# Mutating a nanobody against a lactose-specific EIIA component

The target is the lactose-specific EIIA component of an Enterococcaceae phosphotransferase system, which bacteria use to import sugar.

Target sequence: MSIEEISFNLISLGGESFSVMMEALDYSEKGDIKKQQELMNEAEKLMNKAHNFQTKLLTNEAQGNKNEINVLLIHAQDTLMNTILAATLIKKMCRMNERLLKLEGEE

The site is mostly helical. It includes a stretch from target Glu4 to Val20, another from Glu42 to Phe53, and a patch formed by Val71, Leu72 and His75.

The binder is a 122-residue nanobody with three binding loops, CDR1 to CDR3. Both chains are numbered sequentially, without an antibody numbering scheme.

Starting sequence: QVQLQESGGGLVQAGGSLRLSCAASGTFPRIYAMGWYRQAPGKEREFVATINRYGFTFYADSVKGRFTISRDNAKNTVYLQMNSLKPEDTAVYYCAVPDIYRSEDIEAEFYWGQGTQVTVSS

Here is the predicted structure of the unmutated complex.
């Protein structure tokens, strides 16, 4: 598997996972906890697949490939890092929304 | 499931231009990235270009400056404008979308179109 193929998959998996988590946050704001949880689970599966491709990228470089960096590889890395950060932040935001909605309903 | 349908291939003289299209259809809601690969007779399939849904593009060195990838997100369609064509660009061109929803797979696979033949005569 070429670096281009690995990078292409990282971008697709990471980008889709990020999009799915943003949708989950939208449902969290509406109080739809079931849909929010379904989407977060989907996003986690996509992230796990992206992690496997990241491992292949590291193995590819360790096997004596040039350390040549191109814009596609850089974008693959930034996509993955943004998705990892988003997973942490959005989980916290979903928990905060649940608390806020409960307080609003207790009037 | 994704179905990919390419069009726009054909015979063209060196220095000419062609525009390829690939429409994606199916039952999944989102396609983050789309791309093009090509395979010349007796050679391995090689990467040509990719575009994500926000417009980031990347090109193989062999086509940089001559080919332009674009997409219409509303139509799930990707385009490849090929200018200054050379006989070396002769190949079957395949639209590609990574198969990100396979649950048991730890290796990459792609949804591929059937391919469209591009032939550049000298």
């Amino acid at each position: 598997m070429s670096i281009e193929e690995i990078s292409f998959n990282l971008i697709s998996l990471g980008g889709e996972s990020f999009s799915v988590m943003m949708e989950a946050l939208d449902y969290s704001e509406k109080g739809d906890i079931k849909k929010q949880q379904e989407l977060m689970n989907e996003a986690e599966k996509l992230m796990n697949k992206a992690h496997n491709f990241q491992t292949k990228l590291l193995t590819n470089e360790a096997q004596g490939n040039k350390n040549e960096i191109n814009v596609l590889l850089i974008h693959a890395q930034d996509t993955l890092m943004n998705t990892i950060l988003a997973a942490t932040l959005i989980k916290k935001m979903c928990r905060m929304n649940e608390r806020l909605l409960k307080l609003e309903g207790e009037e | 499931q994704v179905q990919l349908q390419e069009s726009g291939g054909g015979l063209v003289q060196a220095g000419g231009s062609l525009r390829l299209s690939c429409a994606a259809s199916g039952t999944f809601p989102r396609i983050y990235a789309m791309g093009w690969y090509r395979q010349a007779p007796g050679k391995e399939r090689e990467f040509v270009a990719t575009i994500n849904r926000y417009g980031f593009t990347f090109y193989a060195d062999s086509v940089k400056g001559r080919f332009t990838i674009s997409r219409d997100n509303a139509k799930n369609t990707v385009y490849l404008q090929m200018n200054s064509l050379k006989p070396e660009d002769t190949a079957v061109y395949y639209c590609a979308v990574p198969d990100i929803y396979r649950s048991e797979d730890i290796e990459a696979e792609f949804y591929w179109g059937q391919g469209t033949q591009v032939t550049v005569s000298s």

Every structure and binding outcome here is a computer prediction, not a measurement. Each mutant is built on and compared with the current lead, the best design so far. Mutations are always in the binder.

## R30H/R53Y/S103G

Problem: What's the predicted binding outcome of R30H/R53Y/S103G?

Solution: No meaningful shift, so the starting design stays. In CDR1, Arg30 forms salt bridges with target Glu16, Glu23 and Glu42, whereas His30 hydrogen-bonds to target Ser19. In CDR2, Tyr53 loses arginine's bond to that serine. CDR3 position 103 only grazes target Lys49 either way. The salt bridges appear replaceable.

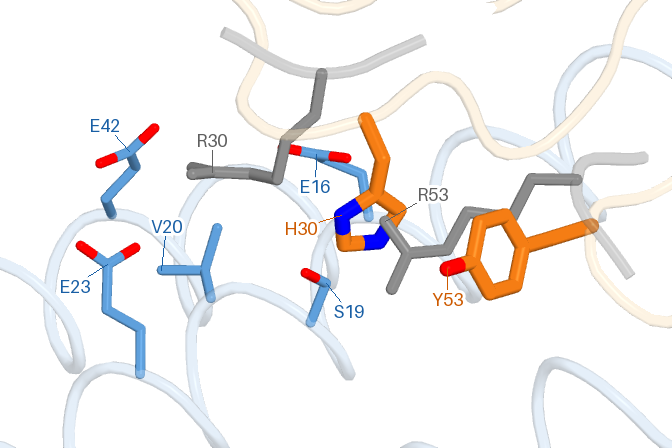
R30H/R53Y near target Glu16, Ser19, Glu23 and Glu42, with old side chains gray, new ones orange and target residues blue. Dashes in these pictures mark polar contacts in a single prediction; the text goes by what most predictions agree on, which may be fewer bonds.

## R30A/F56N/F110Y

Problem: Does R30A/F56N/F110Y make the modelled binder stickier?

Solution: No, less sticky, and no reliable pose emerges. Ala30 cannot form salt bridges, and Asn56 removes a CDR2 ring from target His75. Tyr110 adds a hydroxyl to the CDR3 ring lying against target Glu5 and Phe8. Any of these could contribute.

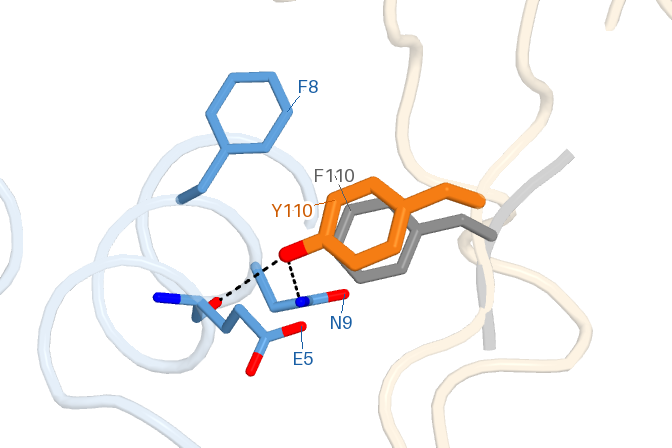
F110Y beside target Glu5, Phe8 and Asn9.

## N52E/R53K/E109K

Problem: Briefly: N52E/R53K/E109K and predicted binding?

Solution: It improves, and this mutant becomes the current lead. In CDR2, Glu52 keeps asparagine's hydrogen bond to target His75 and adds packing against His75 and Ile11, probably through its longer reach. Lys53 gives up the bond to target Ser19. Lys109 in CDR3 makes little contact, though its charge may suit this acidic target. No mutation earns sole credit.

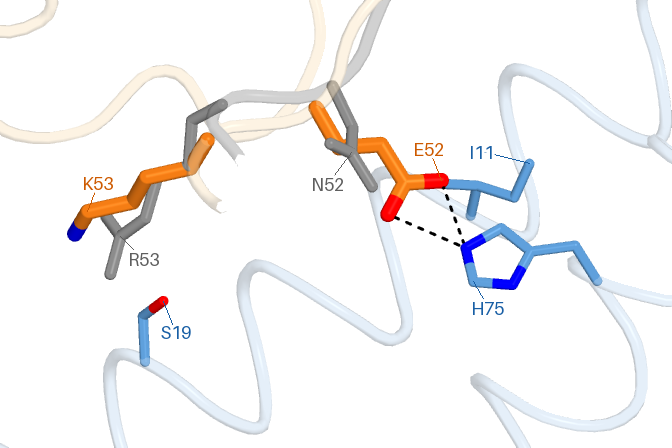
N52E/R53K with target Ile11, Ser19 and His75.

## R30F/Y32G/F110K

Problem: Describe the change in predicted affinity resulting from R30F/Y32G/F110K.

Solution: It falls sharply, leaving the pose uncertain. Phe30 cannot pair with target acids. Gly32 removes the CDR1 tyrosine covering target Ile11, Ser12, Gly15 and Glu16, while Lys110 replaces the ring against target Phe8 with a charged chain. Losing two aromatic surfaces is a plausible cause.

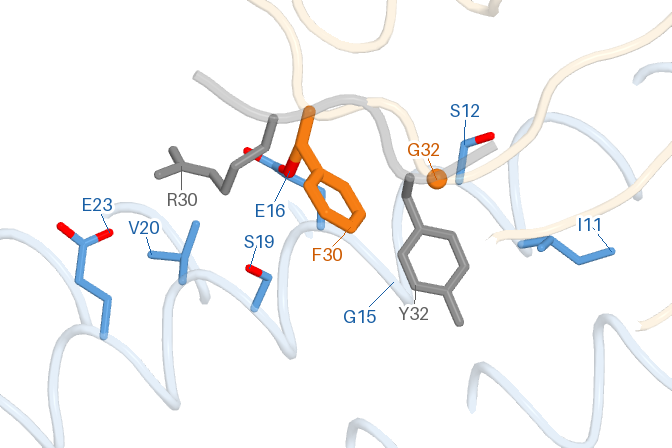
R30F/Y32G along the target helix from Ile11 to Glu23.

## E52M/E107T/F110L

Problem: What binding outcome is expected for E52M/E107T/F110L?

Solution: A reduction, with no dependable pose. Met52 lacks the carboxylate that bonds to target His75, and Leu110 offers target Phe8 less surface than a ring does. Glu107 in CDR3 only brushes target Met1 and Phe53, so its replacement seems a less likely cause.

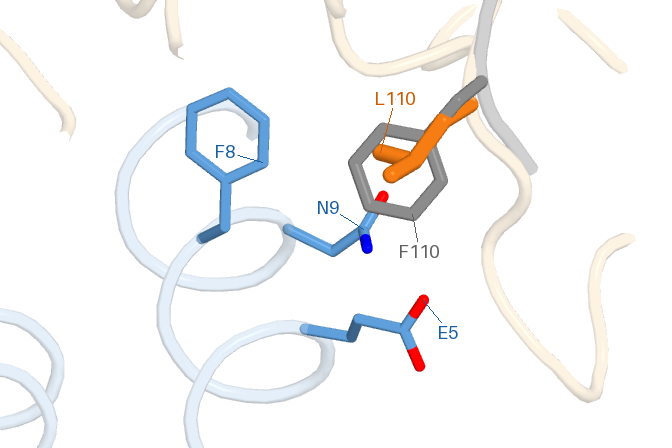
F110L near target Glu5, Phe8 and Asn9.

## F58L/P98T/D99A

Problem: Is F58L/P98T/D99A predicted to make the binder stickier?

Solution: Yes, much stickier, and it takes over as the current lead. In CDR3, Thr98 gives up proline's packing on target Phe8 but uses its polarity to hydrogen-bond with Asn9. In CDR2, Leu58 keeps target Val71 and Leu72 and adds His75. Ala99 removes a negative charge that has no stable partner. The pose also shifts, bonding binder Tyr54 to target Ser19, so the gain may reflect a better overall fit.

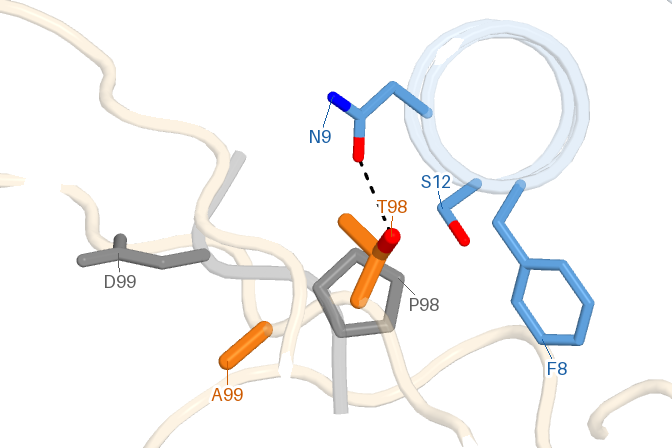
P98T/D99A beside target Phe8, Asn9 and Ser12.

## Y54S/T98P/F110R

Problem: Briefly: Y54S/T98P/F110R and modelled binding?

Solution: It is badly impaired, and the model cannot settle on a pose. Ser54 in CDR2 may be too short to reach target Ser19. Pro98 cannot supply threonine's hydrogen bond to target Asn9, and Arg110 puts a charge where a ring meets target Phe8.

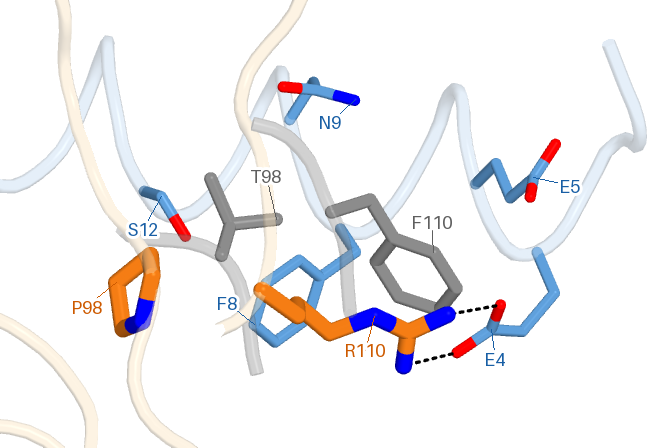
F110R/T98P with target Glu4, Glu5, Phe8, Asn9 and Ser12.

## R30S/E52D/L58F

Problem: Describe how R30S/E52D/L58F changes predicted affinity.

Solution: It falls. Ser30 replaces a salt bridge to target Glu16 with a hydrogen bond. The shorter Asp52 loses target Ile11 and His75. Phe58 loses target Leu72, while binder Phe56 leaves His75. The bulkier ring at 58 may fit this patch less well, but it is not tested alone.

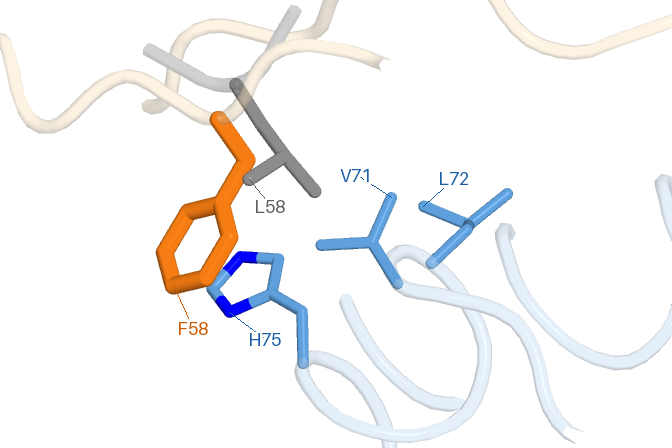
L58F against target Val71, Leu72 and His75.

## A33I

Problem: What's the computed binding outcome of A33I?

Solution: An improvement, making this the current lead. Ala33 in CDR1 packs against target Phe8 alone, while Ile33 also reaches Ile11. Binder Phe110 gains contact with target Glu4 too. The gain belongs to this one mutation, probably because the larger nonpolar side chain fills space beside two hydrophobic residues.

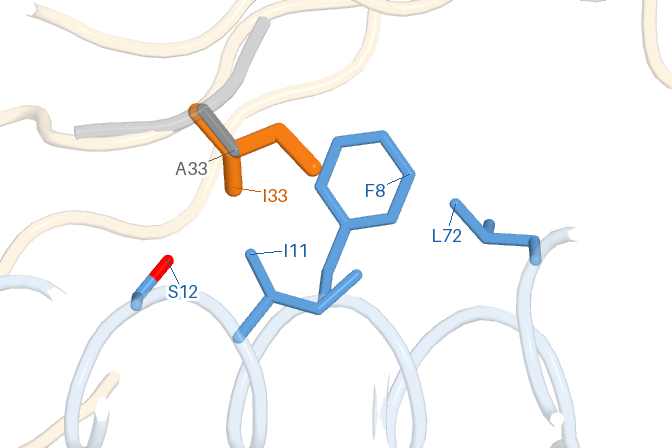
A33I among target Phe8, Ile11, Ser12 and Leu72.

## G35A/F56W/F110I

Problem: Does G35A/F56W/F110I make the binder stickier in the model?

Solution: No, far less sticky. Ala35 in CDR1 gains packing against target Phe8, and Trp56 keeps target His75. However, Ile110 loses target Glu4 and Phe8, retaining only Glu5. Binder Ala96 also leaves Phe8, and binder Phe47 and Thr50 leave target Leu72. The hydrophobic center seems to fit less snugly.

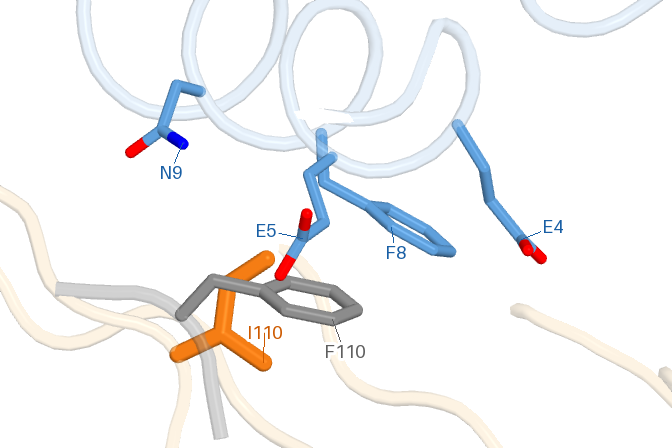
F110I beside target Glu4, Glu5, Phe8 and Asn9.

## F56N

Problem: Briefly: F56N and expected binding?

Solution: No real effect, so the current lead stands. Phe56 rests against target His75, which the smaller, polar Asn56 hardly reaches. Binder Thr50 also loses target Leu72. The ring at 56 therefore appears dispensable in this design.

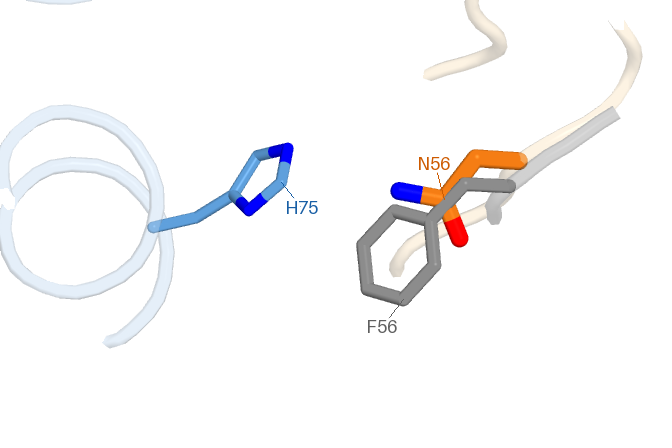
F56N next to target His75.

## L58E/I100V/F110L

Problem: Describe the effect of L58E/I100V/F110L on predicted affinity.

Solution: It drops steeply. Glu58 loses leucine's packing on target Leu72 and His75, plausibly because a charge suits this largely nonpolar patch poorly. Val100 in CDR3 keeps isoleucine's contacts with target Ser12, Leu13 and Glu16. Leu110 loses target Glu4, and binder Thr98 loses its bond to Asn9. A new salt bridge from binder Arg45 to Glu4 does not compensate.

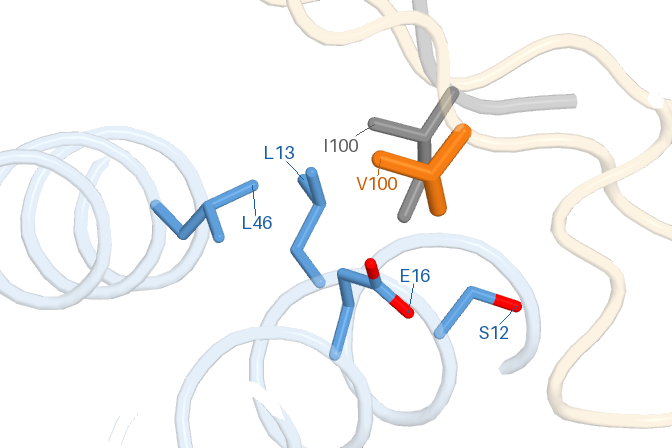
I100V with target Ser12, Leu13, Glu16 and Leu46.

## R30L/Y54H/T98S

Problem: What binding outcome is predicted for R30L/Y54H/T98S?

Solution: An improvement, and the mutant becomes the current lead. Ser98 hydrogen-bonds to both target Asn9 and Ser12, where threonine bonds only to Asn9. Dropping the methyl may free the hydroxyl to sit better. Leu30 trades the salt bridge with target Glu16 for packing, and His54 preserves the bond to target Ser19. Their separate contributions are unknown.

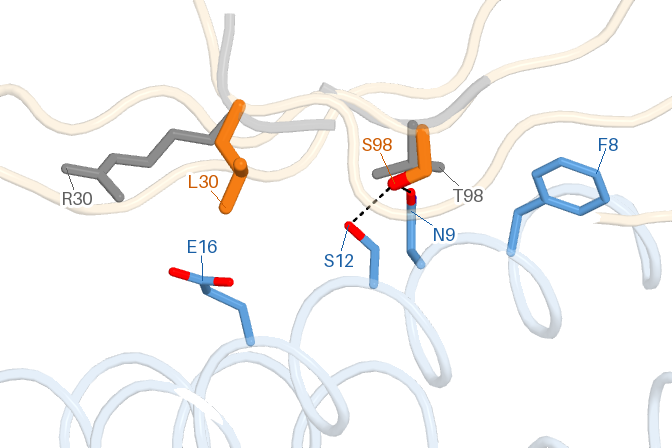
T98S/R30L near target Phe8, Asn9, Ser12 and Glu16.

## G35T/I100S/R102N

Problem: Is G35T/I100S/R102N expected to make the binder stickier?

Solution: No, much less sticky, with no trustworthy pose. Ser100 removes the nonpolar bulk lying against target Leu13 and Leu46. Asn102 cannot replace the CDR3 arginine's salt bridges to target Glu16 and Glu42. Thr35 may also crowd target Phe8, which glycine only skims.

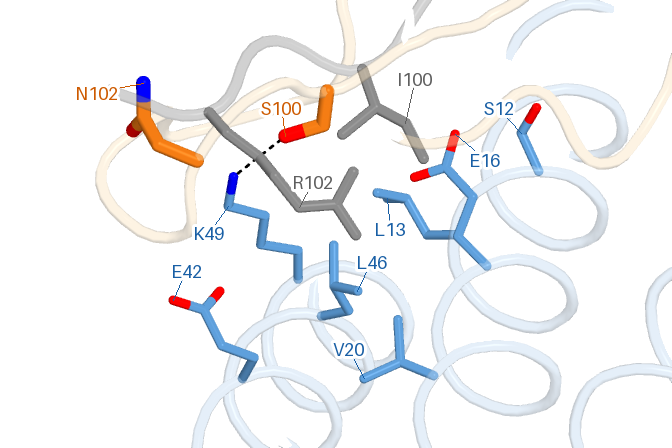
I100S/R102N with target residues including Leu13, Glu16, Glu42 and Leu46.

## L30I

Problem: Briefly: L30I and computed binding?

Solution: No appreciable effect, and Leu30 is kept. Both isomers pack against target Glu16. With the same size and nonpolar character, they differ mainly in branching, which seems to matter little here.

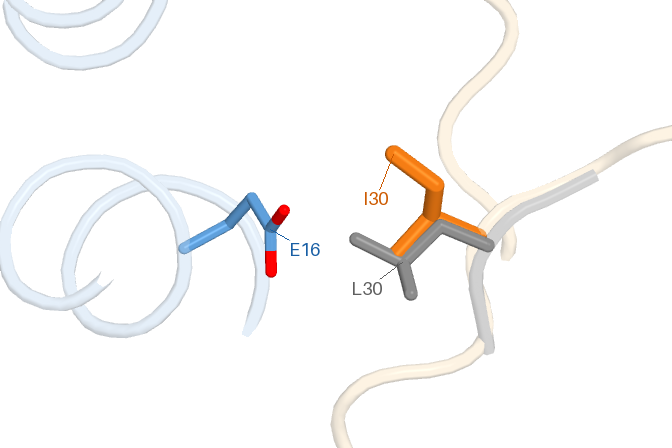
L30I beside target Glu16.

## I33D/S98I/R102I

Problem: Describe what I33D/S98I/R102I does to predicted affinity.

Solution: It falls heavily, and no convincing pose remains. Asp33 brings a charge to hydrophobic target Phe8 and Ile11. Ile98 lacks the hydroxyl that bonds to target Asn9 and Ser12, and Ile102 cannot pair with target Glu16 and Glu42. All three appear chemically mismatched.

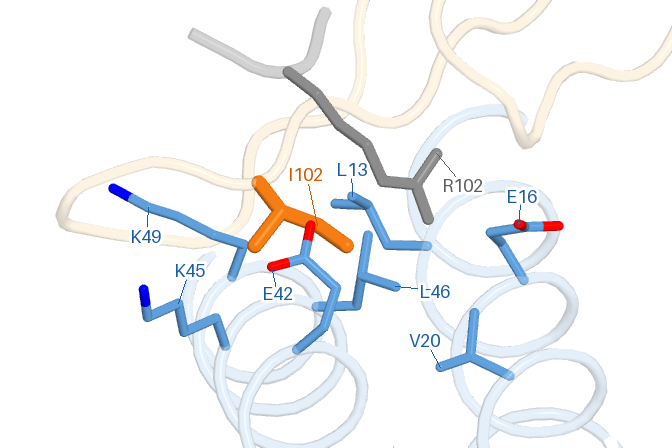
R102I laid onto the earlier design's pose, near target Glu16, Glu42 and Leu46.

## L58W/V97I/S98R

Problem: What's the modelled binding outcome of L58W/V97I/S98R?

Solution: A large reduction, with the pose left in doubt. Trp58 is much bigger than the leucine fitted against target Val71, Leu72 and His75. Arg98 replaces a tiny side chain beside target Phe8, Asn9 and Ser12. Crowding is a likely explanation, and Ile97 adds further bulk where the CDR3 valine just skirts Phe8.

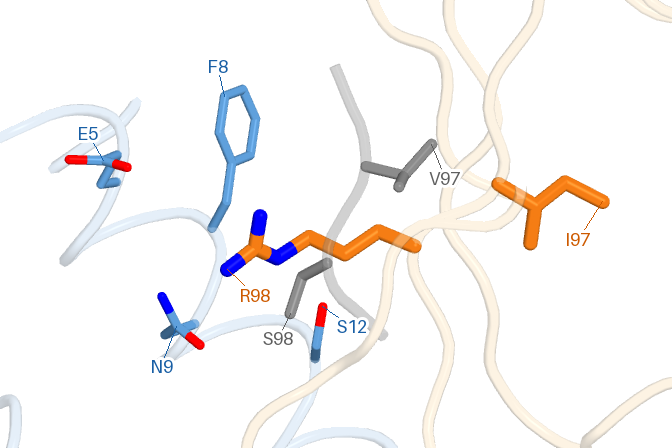
S98R/V97I near target Glu5, Phe8, Asn9 and Ser12.

## I33L/E52D/E104D

Problem: Does I33L/E52D/E104D make the binder stickier, as predicted?

Solution: No, about equally sticky, so the current lead remains. Leu33 covers target Phe8 and Ile11 as isoleucine does, and neither acid at CDR3 position 104 has a lasting partner. Asp52 loses target Ile11 and His75 with no evident overall cost, suggesting that Glu52's contacts are not essential.

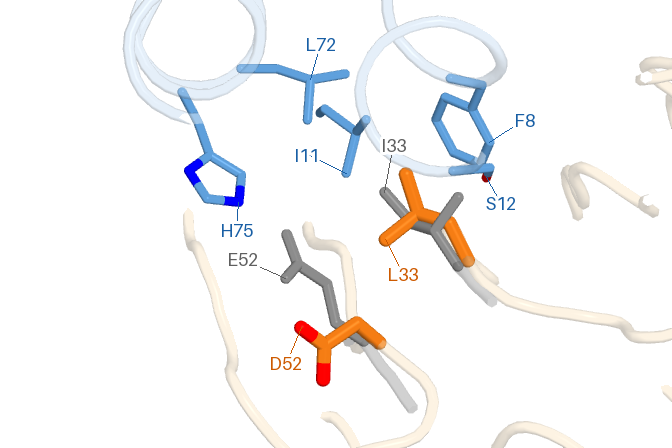
I33L/E52D among target Phe8, Ile11, Ser12, Leu72 and His75.

## The resulting design

The overall best is the R30L/Y54H/T98S mutant. Relative to the start it carries R30L/A33I/N52E/R53K/Y54H/F58L/P98S/D99A/E109K. Its predicted binding is far stronger, and its interface is modelled with confidence.

Final sequence: QVQLQESGGGLVQAGGSLRLSCAASGTFPLIYIMGWYRQAPGKEREFVATIEKHGFTLYADSVKGRFTISRDNAKNTVYLQMNSLKPEDTAVYYCAVSAIYRSEDIEAKFYWGQGTQVTVSS

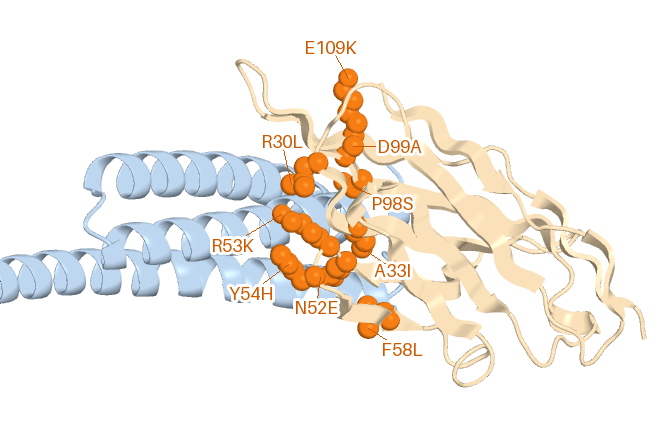
The final complex, with the target pale blue, the binder pale orange and side chains that differ from the start as orange spheres.

## What this target wants

The predictions favor hydrophobic cover around target Phe8 and Ile11, with isoleucine or leucine at binder position 33 alongside Tyr32 and Phe110. Every mutant replacing Phe110 fares worse, although each carries other mutations too.

They also favor a small hydroxyl side chain at binder 98 for target Asn9 and Ser12, and leucine at 58 for target Val71, Leu72 and His75. Binder Ile100 covers target Leu13 and Leu46, while Arg102 pairs with target Glu16 and Glu42. Support for these choices comes from combined mutations. Binder positions 30, 52 and 56 appear more forgiving.

The changes to avoid, by these predictions, are charges on the hydrophobic patches, bulky side chains at binder 58 or 98, and loss of nonpolar bulk at 100 or positive charge at 102.